# Designing a minibinder against a Roadblock/LC7 family protein

A tryptophan on one of the target's helices was the landmark of this site, lying near a phenylalanine-bearing loop and the edge of a β-sheet. The target was a Roadblock/LC7 family protein from Chromatiales, and the binder was a 63-residue miniprotein. All structures and binding effects here came from computation, so they are plausible estimates and not measurements.

Target sequence: MATTNELTQVPGAVAGFTFSPSGQLLDSDIKPGNHELDESTLEMLAHICVANLAISNMQAVGWEKSSELKGFNPVEGFTFVCLDVSVVARGNKAIVLINQNADYDKAFEALAD

Starting binder: NDYYSPNEPLFRINFAEEGRQLFIKIDRDTGEIDVFFRDDDDDDDDDYDVIIQMVKALVEAFQ

Predicted starting complex, target first:
């Protein structure tokens, strides 16, 4: 299981963090030299990660029931790419990345248990 | 990262089935919305088509 420090080693990563089922920030590391992120931003992101996973899981359940397809629920994680910054979350862990150098598939792999 | 491009907002969901992902992309210049599954081996595209159209309609409603 990767530590939050090890998560910052993923290509493009600027922070790694873990969060509780209620969205509280637990462990976090912000890469040295980063000036735009702080702990309060990660606290906000932790809540957003829990909320997004919950909504995505509810959608997956609904899709399986309405379509008879399998393999949607449970959702493992998500990636959200904004203009300059992205978040990849899986389970109870997440990585914040700078888009320019990001490898979202490697980030998702790094978040595996 | 074949499906990622700079300056293009994207949301991806990774599902329980290994390799199954849903992508929602919005072209910043045209506003076009692209919704697709990655590595879909299911021959019954109609089932996925319903989900894809529902997701596209939701995204369009919030633009």
């Amino acid at each position: 299981m990767a530590t939050t420090n090890e998560l910052t080693q993923v290509p493009g990563a600027v922070a790694g963090f873990t969060f509780s089922p209620s969205g509280q920030l637990l462990d976090s590391d912000i890469k040295p030299g980063n000036h735009e992120l702080d702990e309060s931003t990660l606290e906000m992101l932790a809540h957003i990660c829990v909320a997004n996973l919950a909504i995505s899981n509810m959608q997956a359940v609904g899709w399986e029931k309405s379509s008879e397809l399998k393999g949607f629920n449970p959702v493992e994680g998500f990636t959200f790419v904004c203009l300059d910054v992205s978040v990849v979350a899986r389970g109870n862990k997440a990585i914040v990345l700078i888009n320019q150098n990001a490898d979202y598939d490697k980030a998702f792999e790094a978040l595996a248990d | 990262n074949d499906y990622y491009s700079p300056n293009e907002p994207l949301f991806r969901i990774n599902f329980a089935e290994e390799g199954r992902q849903l992508f929602i992309k919005i072209d910043r210049d045209t506003g076009e919305i692209d919704v697709f599954f990655r590595d879909d081996d299911d021959d019954d595209d109609d089932d996925y088509d319903v989900i894809i159209q529902m997701v596209k309609a939701l995204v369009e409603a919030f633009q």

In the starting model, the binder's first strand paired with target residues Glu76 to Val81, while its Phe15, Ile51 and Val55 gathered around the target's Trp63. Each mutant was made from the best design so far and compared with it. All replacements were in the binder.

## Leu10Tyr, Asn14Leu and Asp42Ser

This mutant was predicted to weaken binding. Leu10 and Asn14 had paired with the target's Val81 and Glu76/Gly77, respectively, while Asp42 had no lasting contact. The mutant could not be placed reliably, so the cause remained unclear.

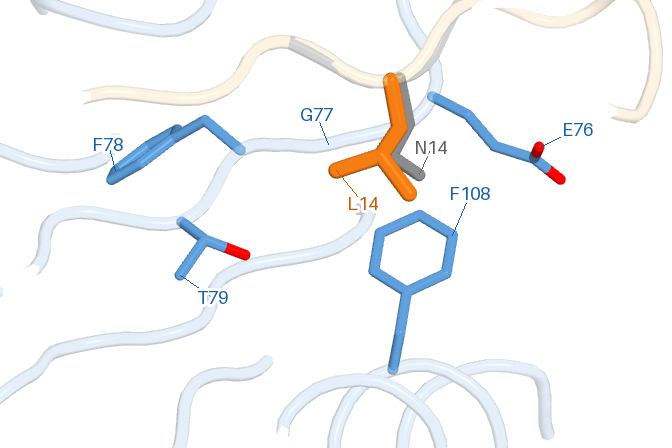
Asn14Leu near the target's Glu76, Gly77 and Phe108, with the old side chain gray, the new one orange and target residues blue. In every panel, a dashed line is a polar contact in that particular model; the discussion ignores those that don't recur across predictions.

## Asn14Met, Phe15Leu and Ala16Trp

Together, these replacements were predicted to be deleterious. Phe15 had touched the target's Trp63, Phe72 and Val75, but the smaller leucine reached only Phe72, plausibly leaving a hydrophobic hollow underfilled. Met14 preserved the strand pairing, while Trp16 moved its backbone hydrogen bonding from the target's Pro74 to Gly71 and Phe72.

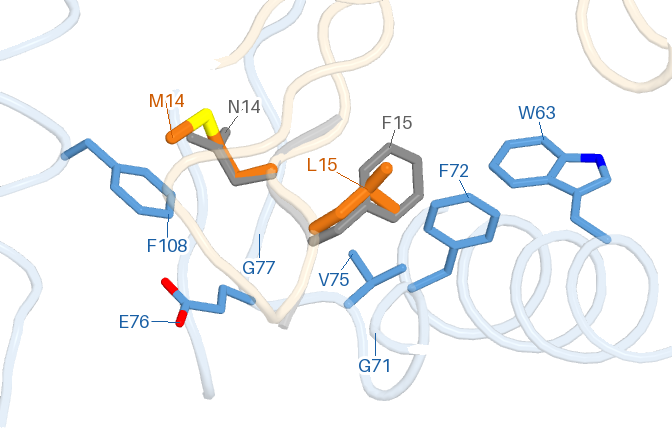
Phe15Leu and Asn14Met with the target's Trp63, Phe72, Val75 and Phe108.

## Arg12Lys and Leu22His

The model predicted much weaker binding for this pair and found no dependable pose. Arg12 had hydrogen-bonded to the target's Thr79 and Tyr104 backbone and formed a salt bridge with Asp105. Leu22 had rested on the target's Trp63. Lysine offers fewer hydrogen bonds than arginine, and histidine is more polar than leucine, so either could have been responsible.

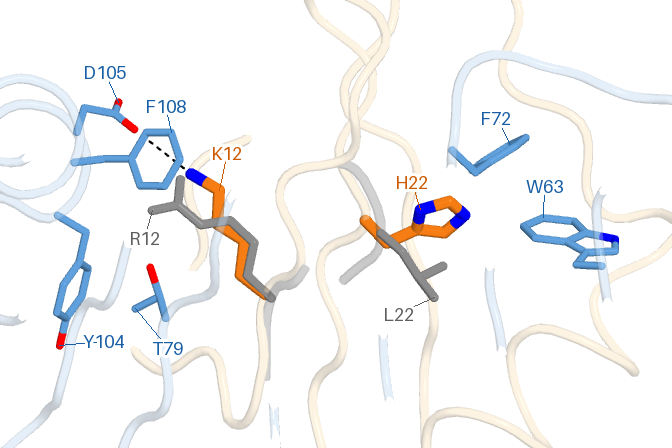
Arg12Lys and Leu22His with the target's Trp63, Thr79, Tyr104 and Asp105.

## Pro9Ile, Phe11Lys and Ile26Val

This combination was predicted to strengthen binding and became the best design so far. Pro9 had only grazed the target's Val81, whereas Ile9 packed against Phe80. Isoleucine also suits a β-strand better than proline. Lys11 traded packing on the target's Phe78 and Phe80 for a hydrogen bond to Asn52, and position 26 stayed out of the interface. No replacement could be credited individually.

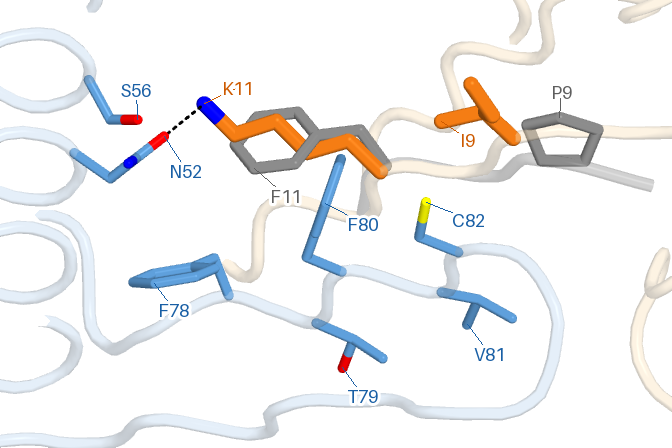
Phe11Lys and Pro9Ile with the target's Asn52, Phe78, Phe80 and Val81.

## Lys11Phe and Arg38Lys

The predicted effect was neutral, and neither replacement was kept. Phe11 recovered its packing on the target's Phe78 and Phe80 but gave up the Asn52 bond, while Lys38 lost arginine's salt bridge to the target's Asp105. Unless the effects cancelled, position 11 accepted either aromatic packing or a long hydrogen-bond donor.

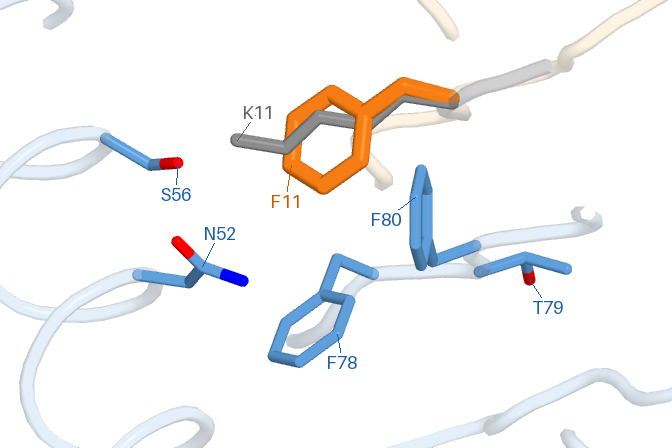
Lys11Phe with the target's Asn52, Phe78 and Phe80.

## Glu8Ala

Glu8Ala left predicted binding essentially unchanged and was not adopted. Both residues merely brushed the target's Val81, so there was probably little to lose or gain.

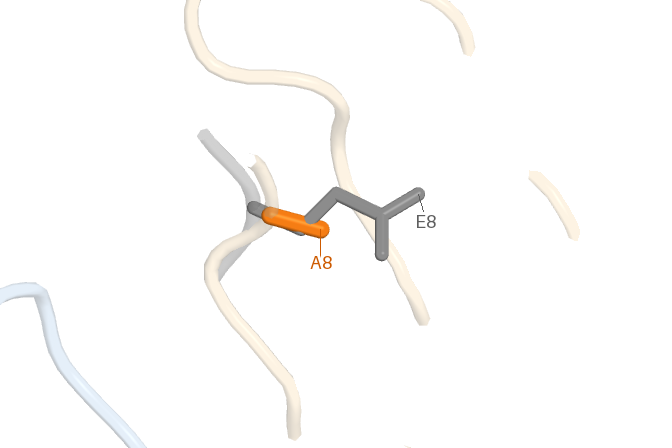
Glu8Ala, with no target residue near enough to be drawn.

## Leu10Val, Asn14Leu and Glu17His

Weaker binding was predicted for this mutant. Val10 and Leu14 maintained the strand pairing, and Leu14 added packing on the target's Gly77 and Phe78. However, the binder's Ala16 and His17 no longer made backbone hydrogen bonds to the target's Gly71–Phe72 stretch, and Phe15 lost touch with the target's Ala60. The loosened loop may have outweighed the extra packing.

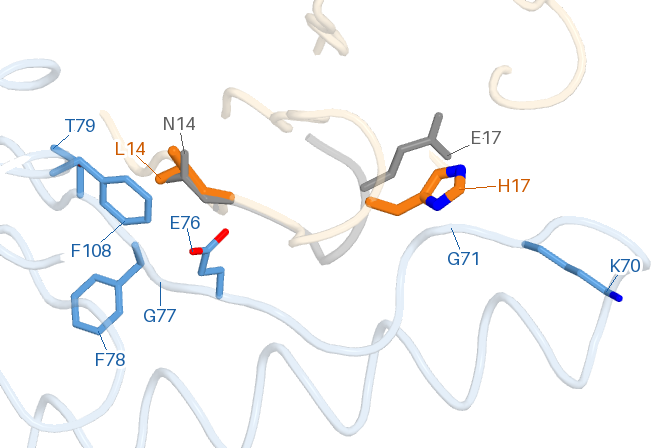
Asn14Leu and Glu17His with the target's Gly71, Gly77, Phe78 and Phe108.

## Lys11Asp, Arg12Lys and Ile51Phe

These replacements were predicted to be strongly deleterious, leaving no trustworthy complex. They altered the binder's bond to the target's Asn52, its polar network around Thr79 and Asp105, and its packing on Trp63 and Phe72. Arg12Lys had now appeared twice in mutants without a reliable pose, though never alone.

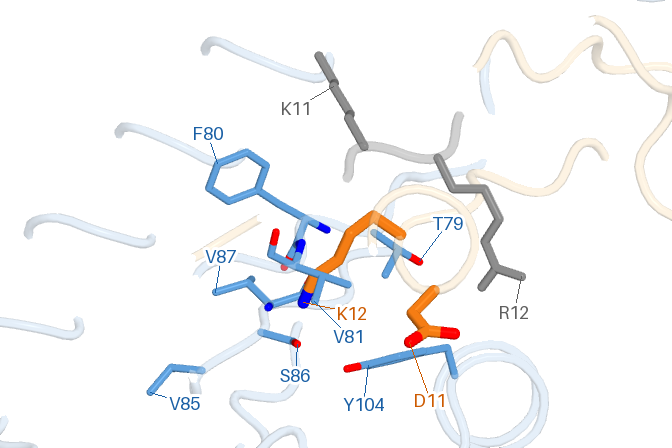
Arg12Lys and Lys11Asp, laid onto the earlier design's pose, with the target's Thr79, Phe80, Val81 and Tyr104.

## Leu22Phe and Asp47Val

This pair was expected to weaken binding. Phe22 leaned on the target's Trp63 more than leucine had, and Val47 touched the target's Leu69 as aspartate had. Meanwhile, the binder's Ile51 lost contact with the target's Phe72, perhaps because the larger ring crowded the cluster.

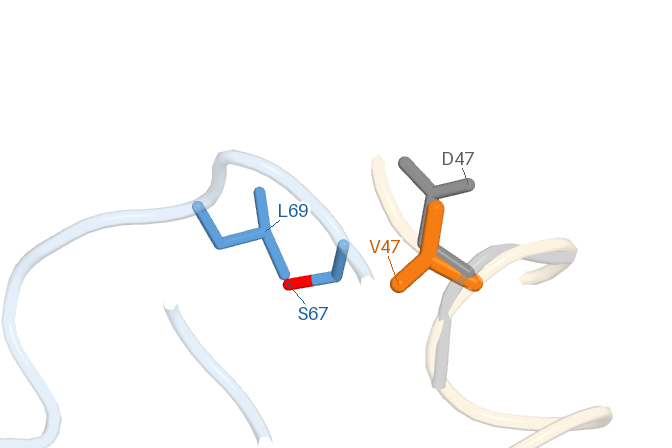
Asp47Val beside the target's Ser67 and Leu69.

## Met54Glu

Met54Glu was predicted to be beneficial and was carried forward. Methionine had hardly reached the target's Trp63, but glutamate formed a hydrogen bond with it. A carboxylate is a good acceptor for the indole NH, which may explain the gain. Elsewhere, the binder's Leu22 regained its packing on Trp63, and Lys11 added a bond to the target's Ser56.

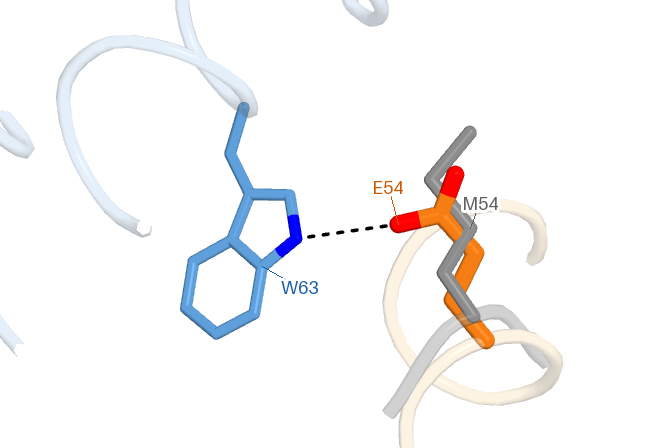
Met54Glu beside the target's Trp63.

## Phe15Ile, Ala16Trp and Glu54Ile

Predicted binding fell sharply, and the binder's position became uncertain. The mutant removed the ring that had touched the target's Ala60, Trp63, Phe72 and Val75, put bulk beside its Gly71–Pro74 loop, and removed the acceptor for Trp63. Their separate effects could not be resolved.

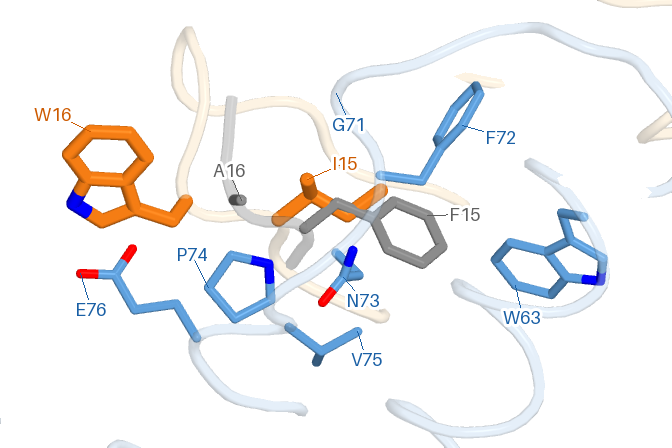
Phe15Ile and Ala16Trp with the target's Trp63, Phe72, Pro74 and Val75.

## Phe15Trp

On its own, Phe15Trp was predicted to weaken binding greatly. Tryptophan still touched the target's Trp63, Phe72 and Val75 and added a hydrogen bond to the Phe72 backbone. It lost Ala60, however, and the binder's Ala16 lost its backbone bonds to Gly71 and Phe72. Together with the leucine and isoleucine mutants, this suggested a hollow closely matched to phenylalanine.

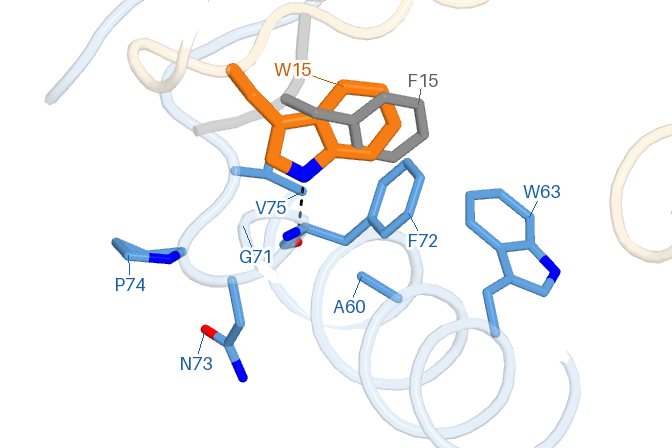
Phe15Trp with the target's Ala60, Trp63, Phe72 and Val75.

## Leu10Gln

This replacement was predicted to be neutral and was set aside. Glutamine preserved both the backbone pairing and the packing with the target's Val81. Nearby, the binder's Arg12 exchanged its hydrogen bonds to the Thr79 side chain and Tyr104 backbone for packing on Tyr104, apparently at little cost.

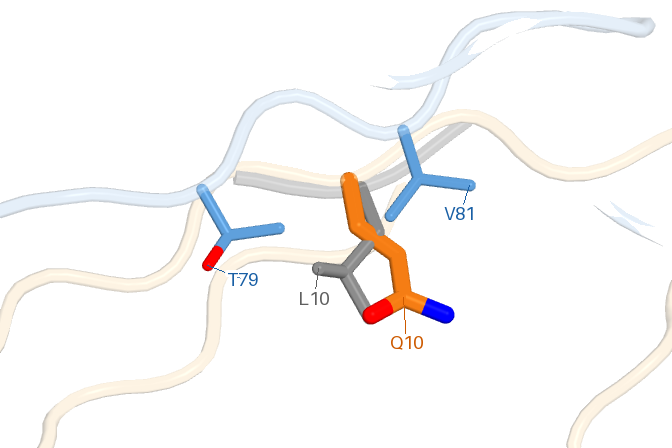
Leu10Gln beside the target's Thr79 and Val81.

## Arg20Met

Arg20Met made no appreciable difference to predicted binding, so arginine stayed. Methionine lost the hydrogen bond to the target's Lys70 backbone but still packed on Phe72 and also touched Gly71. A long aliphatic stem may have been sufficient here.

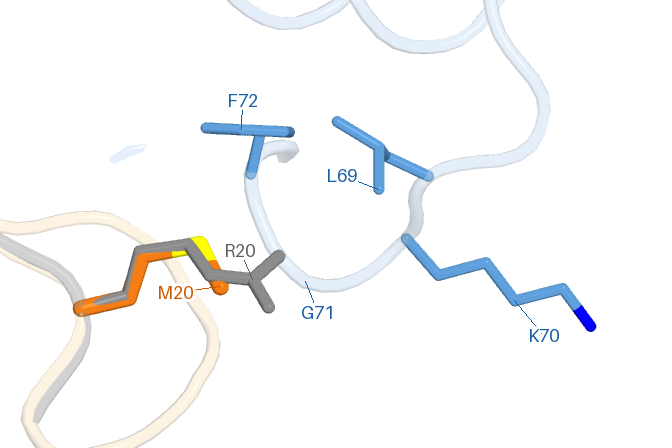
Arg20Met with the target's Lys70, Gly71 and Phe72.

## Leu10Gln and Glu17Lys

Stronger binding was predicted for this pair, and both replacements were kept. Gln10 still paired with the target's Val81, and Lys17 contacted Gly71 just as glutamate had. The binder's Tyr4 gained a bond to the target's Leu83 backbone, while Arg12 again lost its side-chain bonds to Thr79 and Tyr104. Since Leu10Gln alone had been neutral, the gain probably required Lys17, although its contacts did not show why.

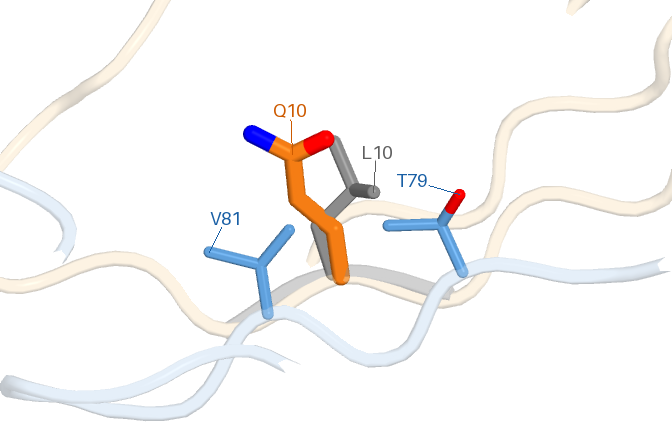
Leu10Gln with the target's Thr79 and Val81.

## Leu22Arg

Leu22Arg was predicted to be highly deleterious, and no convincing pose remained. Leucine had packed against the target's Trp63, so arginine probably forced a bulky, charged group into a hydrophobic cluster. The earlier mutant containing Leu22His was consistent with a dislike of polar side chains here.

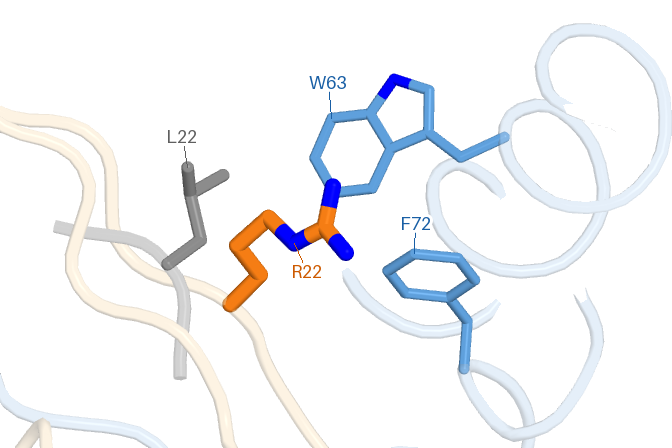
Leu22Arg, laid onto the earlier design's pose, with the target's Trp63 and Phe72.

## Phe37Leu and Arg38Met

The two replacements were predicted to weaken binding. Leu37 still touched the target's Phe72, but Met38 lost the salt bridge to Asp105, and the binder's Ile13, Val50 and Ile51 lost contacts along the Trp63 helix. That salt bridge had also vanished in the neutral mutant containing Arg38Lys, so looser packing may have mattered more.

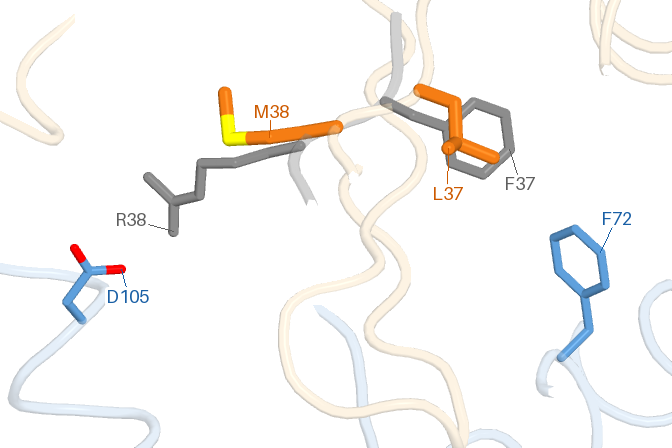
Phe37Leu and Arg38Met with the target's Phe72 and Asp105.

## The final design

The best design overall was the Leu10Gln and Glu17Lys mutant, which also carried Pro9Ile, Phe11Lys, Ile26Val and Met54Glu. It was predicted to bind far more strongly than the starting design, with a confidently modelled interface.

Final binder: NDYYSPNEIQKRINFAKEGRQLFIKVDRDTGEIDVFFRDDDDDDDDDYDVIIQEVKALVEAFQ

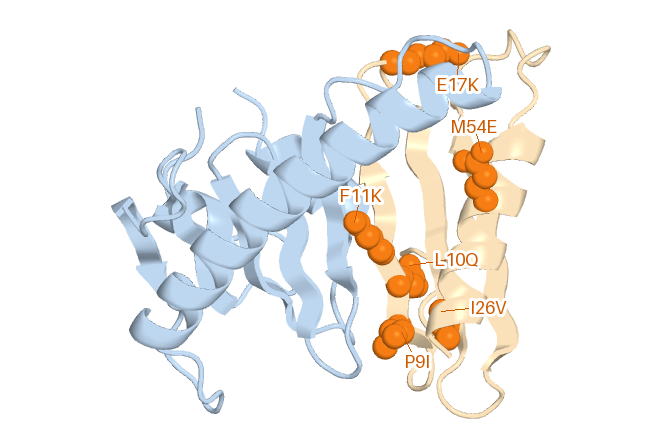
The final complex, with the target pale blue, the binder pale orange and side chains that differ from the start as orange spheres.

## What this target wants from a binder

The predictions favored backbone pairing of binder positions 10, 12 and 14 with the target's Glu76–Val81 edge, continued by positions 16 and 17 along its Gly71–Pro74 loop. The preferred designs had isoleucine at 9, arginine at 12, asparagine at 14 and a small alanine at 16, although none was tested in isolation. Positions 8, 10, 11 and 20 appeared more tolerant, and lysine was favored at 17 alongside Gln10.

Around the target's Trp63 and Phe72, the models favored a snug hydrophobic cluster of the binder's Phe15, Leu22, Phe37 and Ile51, with a hydrogen-bond acceptor at its rim. Glu54 filled that role, bonding first to the target's Trp63 and, in the final model, to Ser66. The predictions argued against resizing Phe15, putting polar or charged residues at 22, and adding packing at the expense of the loop's backbone hydrogen bonds.